Reshaping a nanobody against an HPt domain

A phenylalanine sits among the leucines and isoleucines of a helical surface, with charged side chains and tyrosines nearby. This is the site on our target, an HPt domain-containing protein from Flavobacteriaceae.

Target sequence: MEKPNLNYINNLSGNDDAFRGKIINTLKKELPKEVKEYYDQIEKGYFTEAAQIIHKIKHKIGIMGMEKSYYLTEEFERNLKNQSADSNAELKVEFNKILSTMQDFVDSL

Starting nanobody: QLQLVESGGGLVQAGGSMRLSCAASGTSLGIFVGWHRQAPGKQRELVAKIFSDAGSYDDSVKGRFTISRDNTKNTVYLQMNSLKVEDTAVYYCAAGGEHPFRYDYWGQGTQVTVSS

Predicted structure:
């Protein structure tokens, strides 16, 4: 299972500890809301709206250094935008695992 | 696809102020945006960066420049005060640095010229 980390965030922050703290606090505030909204949109079948939320979550996946998860998420986002239902079930399951992993990591910070 | 357009540059006297805008279209602006500049004969350098609503600055502009964003307008701003001749450069906004794997999108740049 791909693991999140702070390497990119630390590189982005450099010696600016206040900036680093603000990045982490933003993740703690925004991720739970975005995950909740994603599940709500996907449950209602609002695929275009779900893809918009996935786009925001994808950015957070990237800054937590999860390269494989980022590209999987990008494929899932693209499939929902194109209304391609045929291959989404497996990607949806994998994306749920990514979300759980991210939330556990962010909660531990 | 994300497209970035800088505006607001021009000629200004030293000590003056100017605000640059970076308007995004095609998709929403990412959580991370940076302003860069390139002076004649110099390498491009990062000037300011914003993550969500938090800004960070190069030492050469700290206290004089302020980066901000308005998500309702899909736009990032660079407020530049107490301008110096050394601030003369083409200023570029860049987005997509929210992951370490590529720089995705750059604007065309806007010229800022500070006269003495």

Structures and outcomes alike come from comparing computed predictions, and nothing here is measured. Numbering runs sequentially along each chain, without an antibody scheme. Residues belong to the nanobody unless marked as the target's.

Q: The starting nanobody has no reliable placement on the target. How do Gly55Thr in CDR2 and His99Val and Phe101Pro in CDR3 alter the interaction?

A: The predicted interaction is enhanced, and all three swaps carry forward. Thr55 makes a backbone hydrogen bond with target Lys22, Val99 rests against target Glu67, Tyr70 and Tyr71, and Pro101 meets target Tyr8. Proline may steady the loop, but no swap can be credited alone.

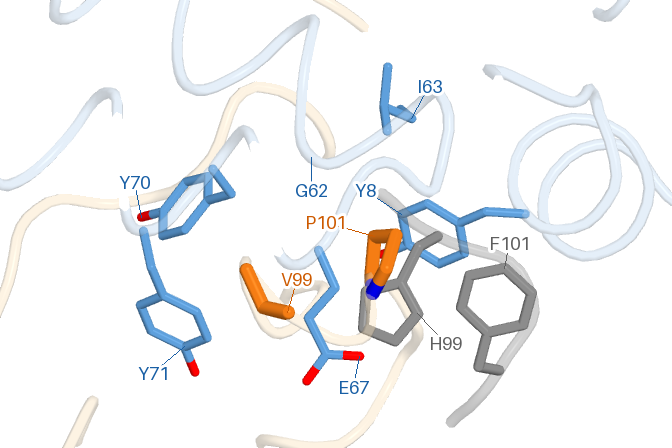
His99Val and Phe101Pro near target Tyr8, Tyr70 and Tyr71, with the old binder overlaid on the new pose, old side chains gray, new ones orange and target residues blue. In every panel, a dashed line is a polar contact in that particular model; only those that persist from model to model count as bonds in the text.

Q: Thr55 bonds to target Lys22, and Pro101 touches target Tyr8. Is binding enhanced by Thr55Gly with Pro101Leu?

A: No, predicted binding is diminished. Leu101 still reaches target Tyr8, but hydrogen bonds to target Lys22 and Tyr70 disappear. Both swaps free the backbone, which may loosen the loops.

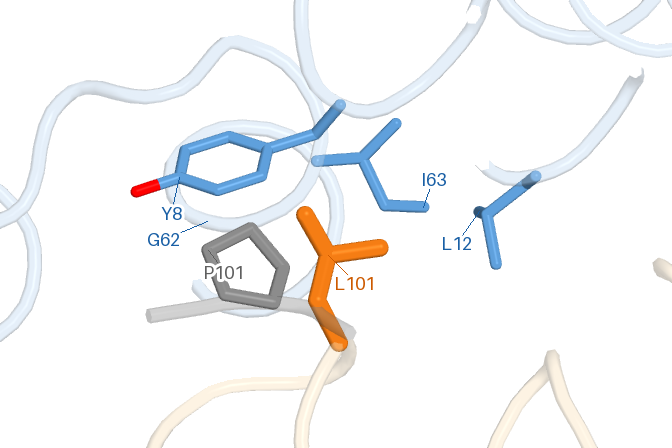
Pro101Leu near target Tyr8, Gly62 and Ile63.

Q: Ser28 in CDR1 hydrogen-bonds to target His55, while Val99 lies against target Glu67, Tyr70 and Tyr71. Do Ser28Lys and Val99His leave the target bound more firmly than the best design so far does?

A: No, less firmly, as modelled. Lys28 finds no lasting partner, and His99 hydrogen-bonds to target Tyr70 but gives up its other two neighbours. The new bond probably cannot repay these losses.

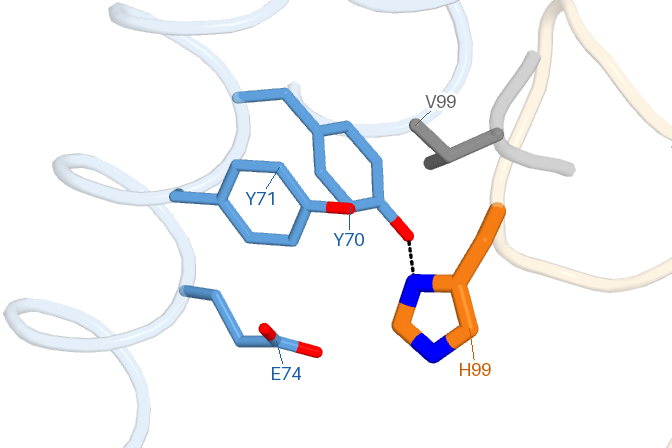
Val99His near target Tyr70 and Tyr71, with the old binder overlaid on the new pose.

Q: Lys49 in CDR2 touches target Phe19, and Tyr103 in CDR3 touches target Leu12. How is binding affected by Lys49Trp and Tyr103Trp?

A: Negatively, in the prediction, and the mutant has no dependable placement. One or both tryptophans may be too bulky.

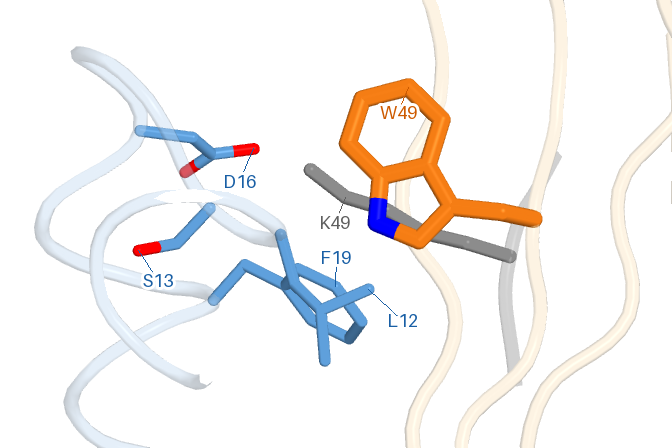
Lys49Trp near target Asp16 and Phe19.

Q: In CDR1, Ile31 contacts target His59 and Lys60, and Phe32 contacts target Leu12 and Phe19. Pro101 meets target Tyr8. How do Ile31Asn, Phe32Tyr and Pro101Gly alter the interaction?

A: They leave the predicted interaction about the same and are not kept. Packing thins at all three positions, perhaps offset by Ser52 meeting target Thr26 and Pro100 meeting target Tyr8.

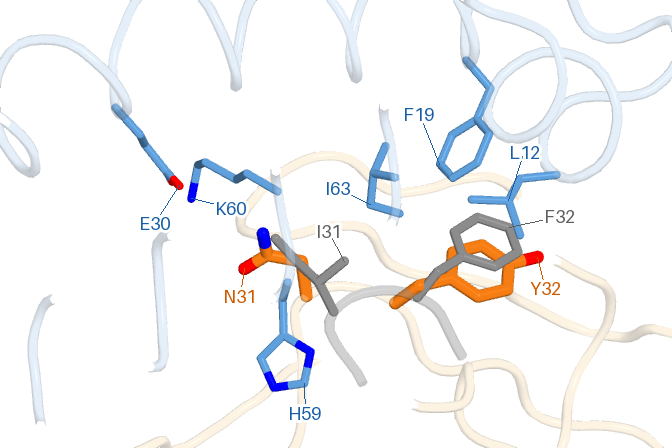
Ile31Asn and Phe32Tyr near target Leu12, Phe19, His59 and Lys60.

Q: Ile31 lies against target His59 and Lys60, and Glu98 in CDR3 hydrogen-bonds to target His59 and Tyr70. Is binding enhanced by Ile31Leu with Glu98Asp?

A: Yes, predicted binding is enhanced, and this becomes the best design so far. Leu31 keeps the same partners. Asp98 nestles against target His59 and Tyr70, bonding only to the histidine. The shorter acid or the differently branched leucine may fit more snugly.

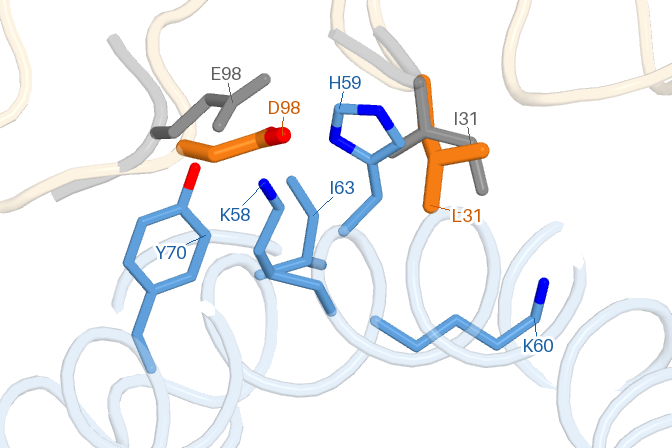
Glu98Asp and Ile31Leu near target His59, Lys60 and Tyr70.

Q: In CDR2, Ile50 grazes target Phe19, while Phe51 sits among target Phe19, Ile23, Thr26, Leu27 and Ile63. Do Ile50Val and Phe51Trp leave the target bound more firmly?

A: No, less firmly, by prediction. Trp51 loses target Phe19, and Lys49 loses a salt bridge to target Asp16. The larger ring may shift the nanobody on this hydrophobic patch.

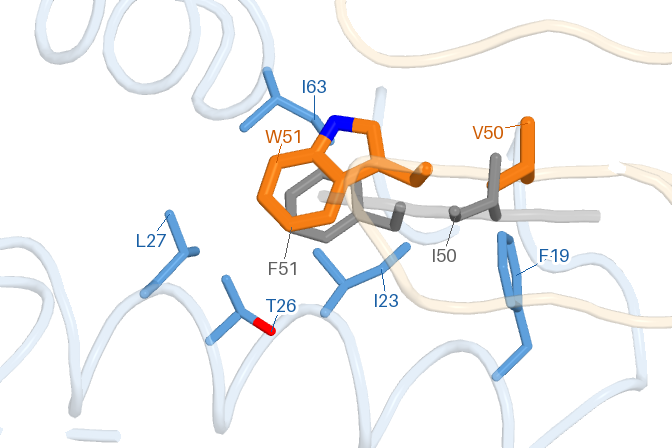
Phe51Trp and Ile50Val near target Phe19, Ile23 and Leu27.

Q: In CDR3, Gly96 brushes target Tyr8, and Gly97 makes a backbone hydrogen bond to it. How is binding affected by Gly96Leu and Gly97Thr?

A: Predicted binding hardly changes, so the glycines stay. Leu96 leans on target Tyr8 and Thr97 keeps the backbone bond, but Ser28 loses its bond to target His55, possibly cancelling the gain.

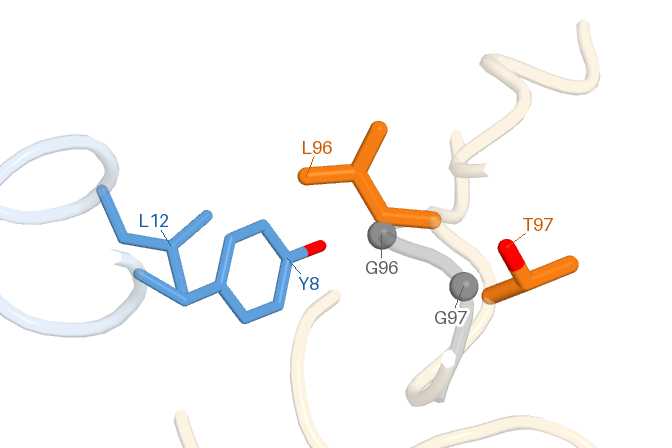
Gly96Leu and Gly97Thr near target Tyr8 and Leu12.

Q: Ala54 in CDR2 touches target Lys22, Gly96 grazes target Tyr8, and Asp98 bonds to target His59. How do Ala54Val, Gly96His and Asp98Glu alter the interaction?

A: The modelled interaction is diminished. Val54 adds target Phe19, while His96 and Glu98 gain hydrogen bonds to target Tyr8 and Tyr70, respectively. However, CDR1 loses contacts with target Phe19, His55 and Lys60, which may matter more.

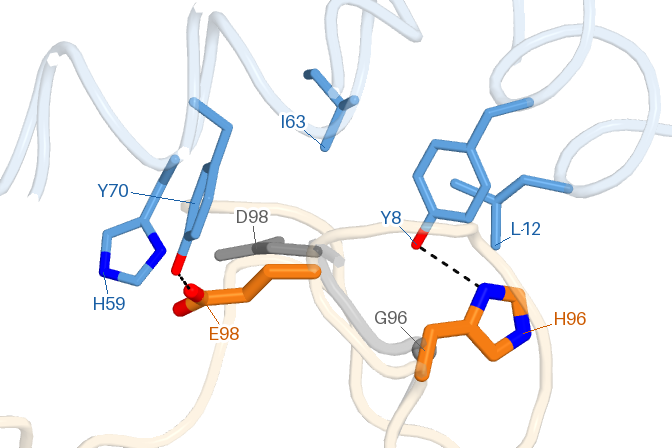
Asp98Glu and Gly96His near target Tyr8, His59 and Tyr70.

Q: Lys49 pairs with target Asp16, Ala54 touches target Lys22, and Gly96 skims target Tyr8. Is binding enhanced by Lys49Arg, Ala54Val and Gly96Arg?

A: No, predicted binding is essentially unaltered, and the mutant is set aside. Arg49 preserves the positive charge and salt bridge, and Val54 and Arg96 add packing. Losing Thr55's bond to target Lys22 may help offset those gains.

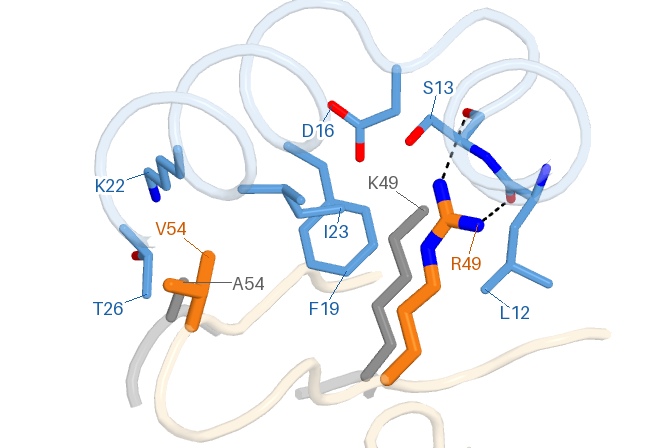
Lys49Arg and Ala54Val near target Asp16, Phe19 and Lys22.

Q: Ser52 in CDR2 hydrogen-bonds to target Glu30, and Gly96 just reaches target Tyr8. Do Ser52His and Gly96Phe leave the target bound more firmly?

A: No, less firmly, as computed. His52 keeps the bond and adds target Thr26, while Phe96 covers target Tyr8 and Leu12. Yet the links from Ser28 to target His55 and Lys49 to target Asp16 break, suggesting that the added bulk displaces other contacts.

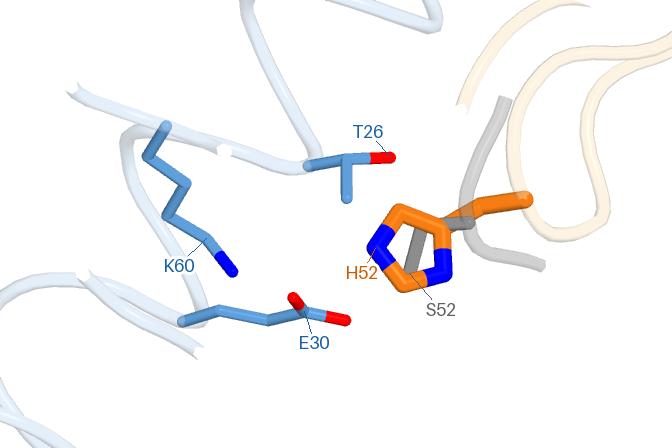
Ser52His near target Thr26 and Glu30.

Q: Phe51 occupies the hydrophobic patch, and Gly97 bonds to target Tyr8. How is binding affected by Phe51Leu and Gly97Ser?

A: Negatively, the prediction says. Leu51 retains target Phe19 and Ile23 but misses target Thr26, Leu27 and Ile63, and Ser97 loses the backbone bond. Leucine seems too small to span the patch.

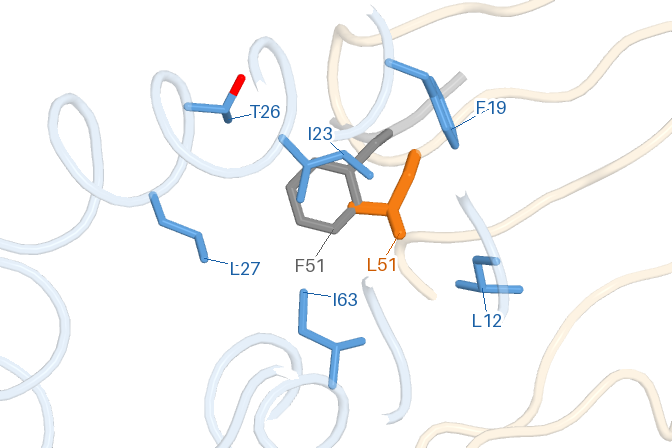
Phe51Leu near target Phe19, Ile23, Leu27 and Ile63.

Q: Thr55 bonds to target Lys22, and Val99 contacts target Tyr70 and Tyr71. How do Thr55Gly and Val99Phe alter the interaction?

A: The predicted interaction is diminished. Gly55 keeps the backbone bond, and Phe99 spreads over target Gly62, Gly65, Met66, Glu67 and Tyr70, leaving target Tyr71. That departure or glycine's flexibility may be costly, but the contacts do not settle it.

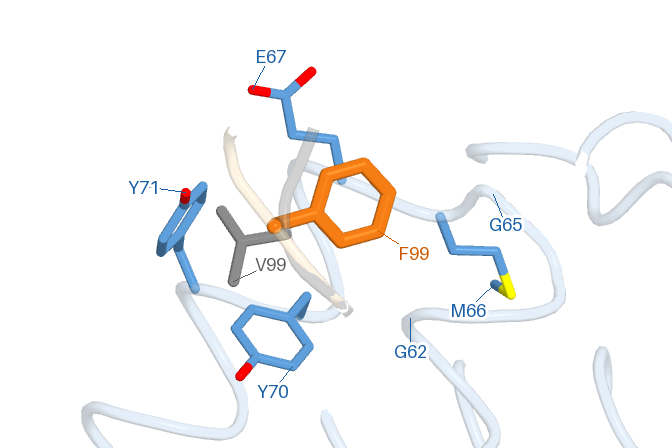
Val99Phe near target Gly62, Glu67, Tyr70 and Tyr71.

Q: Phe32 rests on target Leu12 and Phe19, and Asp53 in CDR2 lies near target Glu30, another acid. Is binding enhanced by Phe32Ala with Asp53Ser?

A: Yes, predicted binding is enhanced, and both swaps carry forward. Ala32 keeps target Leu12, and neutral Ser53 only brushes target Thr26 and Glu30. Leu31 gains target Ile63, Pro101 regains target Tyr8, and Lys49 trades its salt bridge for a bond to the backbone of target Leu12. Less repulsion, less crowding or both may be responsible.

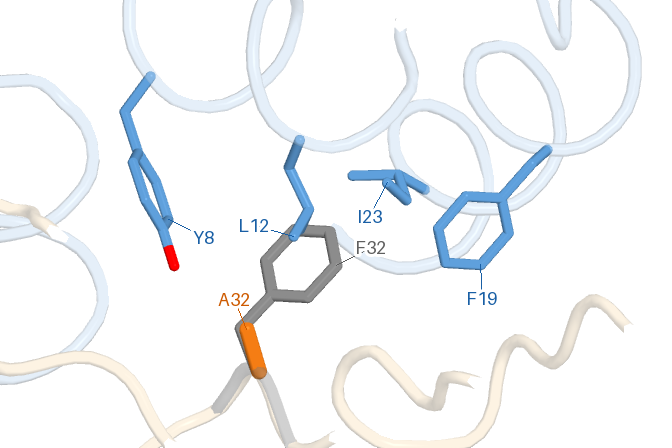
Phe32Ala near target Leu12 and Phe19.

Q: Ser28 now hydrogen-bonds to target His55 and His59, and Tyr103 touches target Leu12. Do Ser28Tyr and Tyr103Leu leave the target bound more firmly than the best design so far does?

A: No, far less firmly, by prediction. Tyr28 touches target His55 but makes neither bond, Leu103 has no stable partner, and Pro101 leaves target Tyr8, Gly62 and Ile63. Disturbing two loops together may explain the large drop.

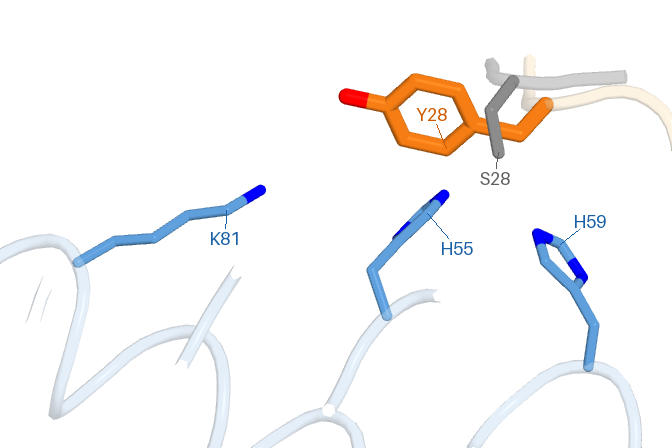
Ser28Tyr near target His55 and His59.

Q: Ser28 holds those two histidines, and Phe51 contacts target Leu12, Phe19, Ile23, Leu27 and Ile63. How is binding affected by Ser28His and Phe51Val?

A: Negatively, as modelled. His28 rests on target His55 without either hydrogen bond, and Val51 reaches only target Phe19 and Ile23. Histidine is probably too large for its place and valine too small.

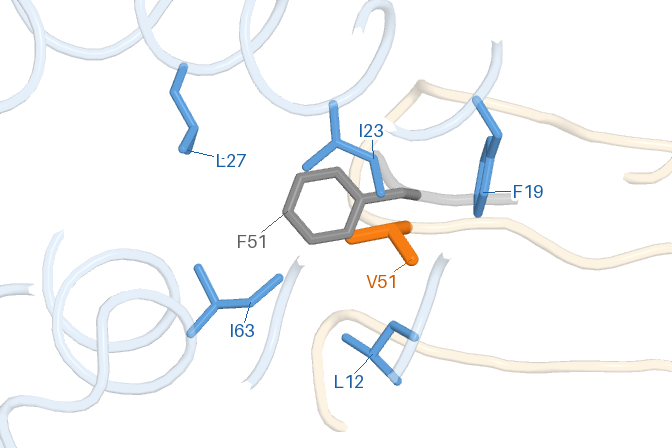
Phe51Val near target Phe19, Ile23, Leu27 and Ile63.

The best design overall carries Ile31Leu, Phe32Ala, Asp53Ser, Gly55Thr, Glu98Asp, His99Val and Phe101Pro. It is predicted to bind far better than the start, with moderate confidence in its interface.

Final nanobody: QLQLVESGGGLVQAGGSMRLSCAASGTSLGLAVGWHRQAPGKQRELVAKIFSSATSYDDSVKGRFTISRDNTKNTVYLQMNSLKVEDTAVYYCAAGGDVPPRYDYWGQGTQVTVSS

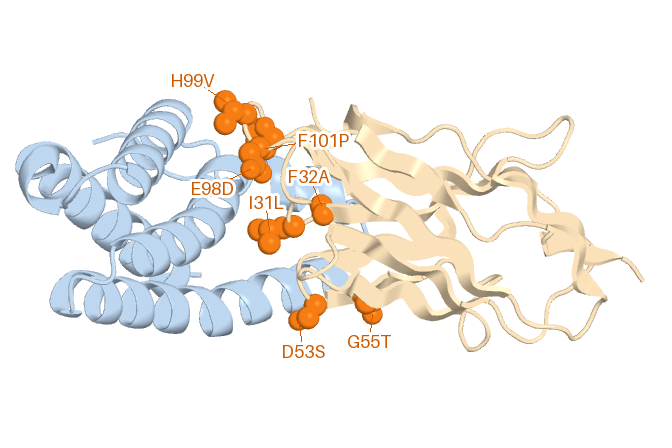
The whole final complex, with the target pale blue, the nanobody pale orange and side chains that differ from the start as orange spheres.

The predictions favor a phenylalanine at nanobody position 51, spanning the hydrophobic patch around target Phe19. They favor short hydrogen-bonding side chains around it: Ser28 for target His55 and His59, Ser52 for target Glu30, and Asp98 for target His59 and Tyr70. Leu31, Val99, Pro101 and Tyr103 supply further packing, while Lys49, Thr55 and Ser56 hydrogen-bond to target Leu12, Lys22 and Asp16, respectively. A small residue at 32 together with a neutral one at 53 is also preferred.

Because the swaps come in groups, advice on any single position is an inference. The predictions argue against large side chains at 28, tryptophan or smaller aliphatic residues at 51, rings at 99 and glycine at 55. Added bulk at 96 brings new contacts, but no mutant carrying it shows a predicted gain.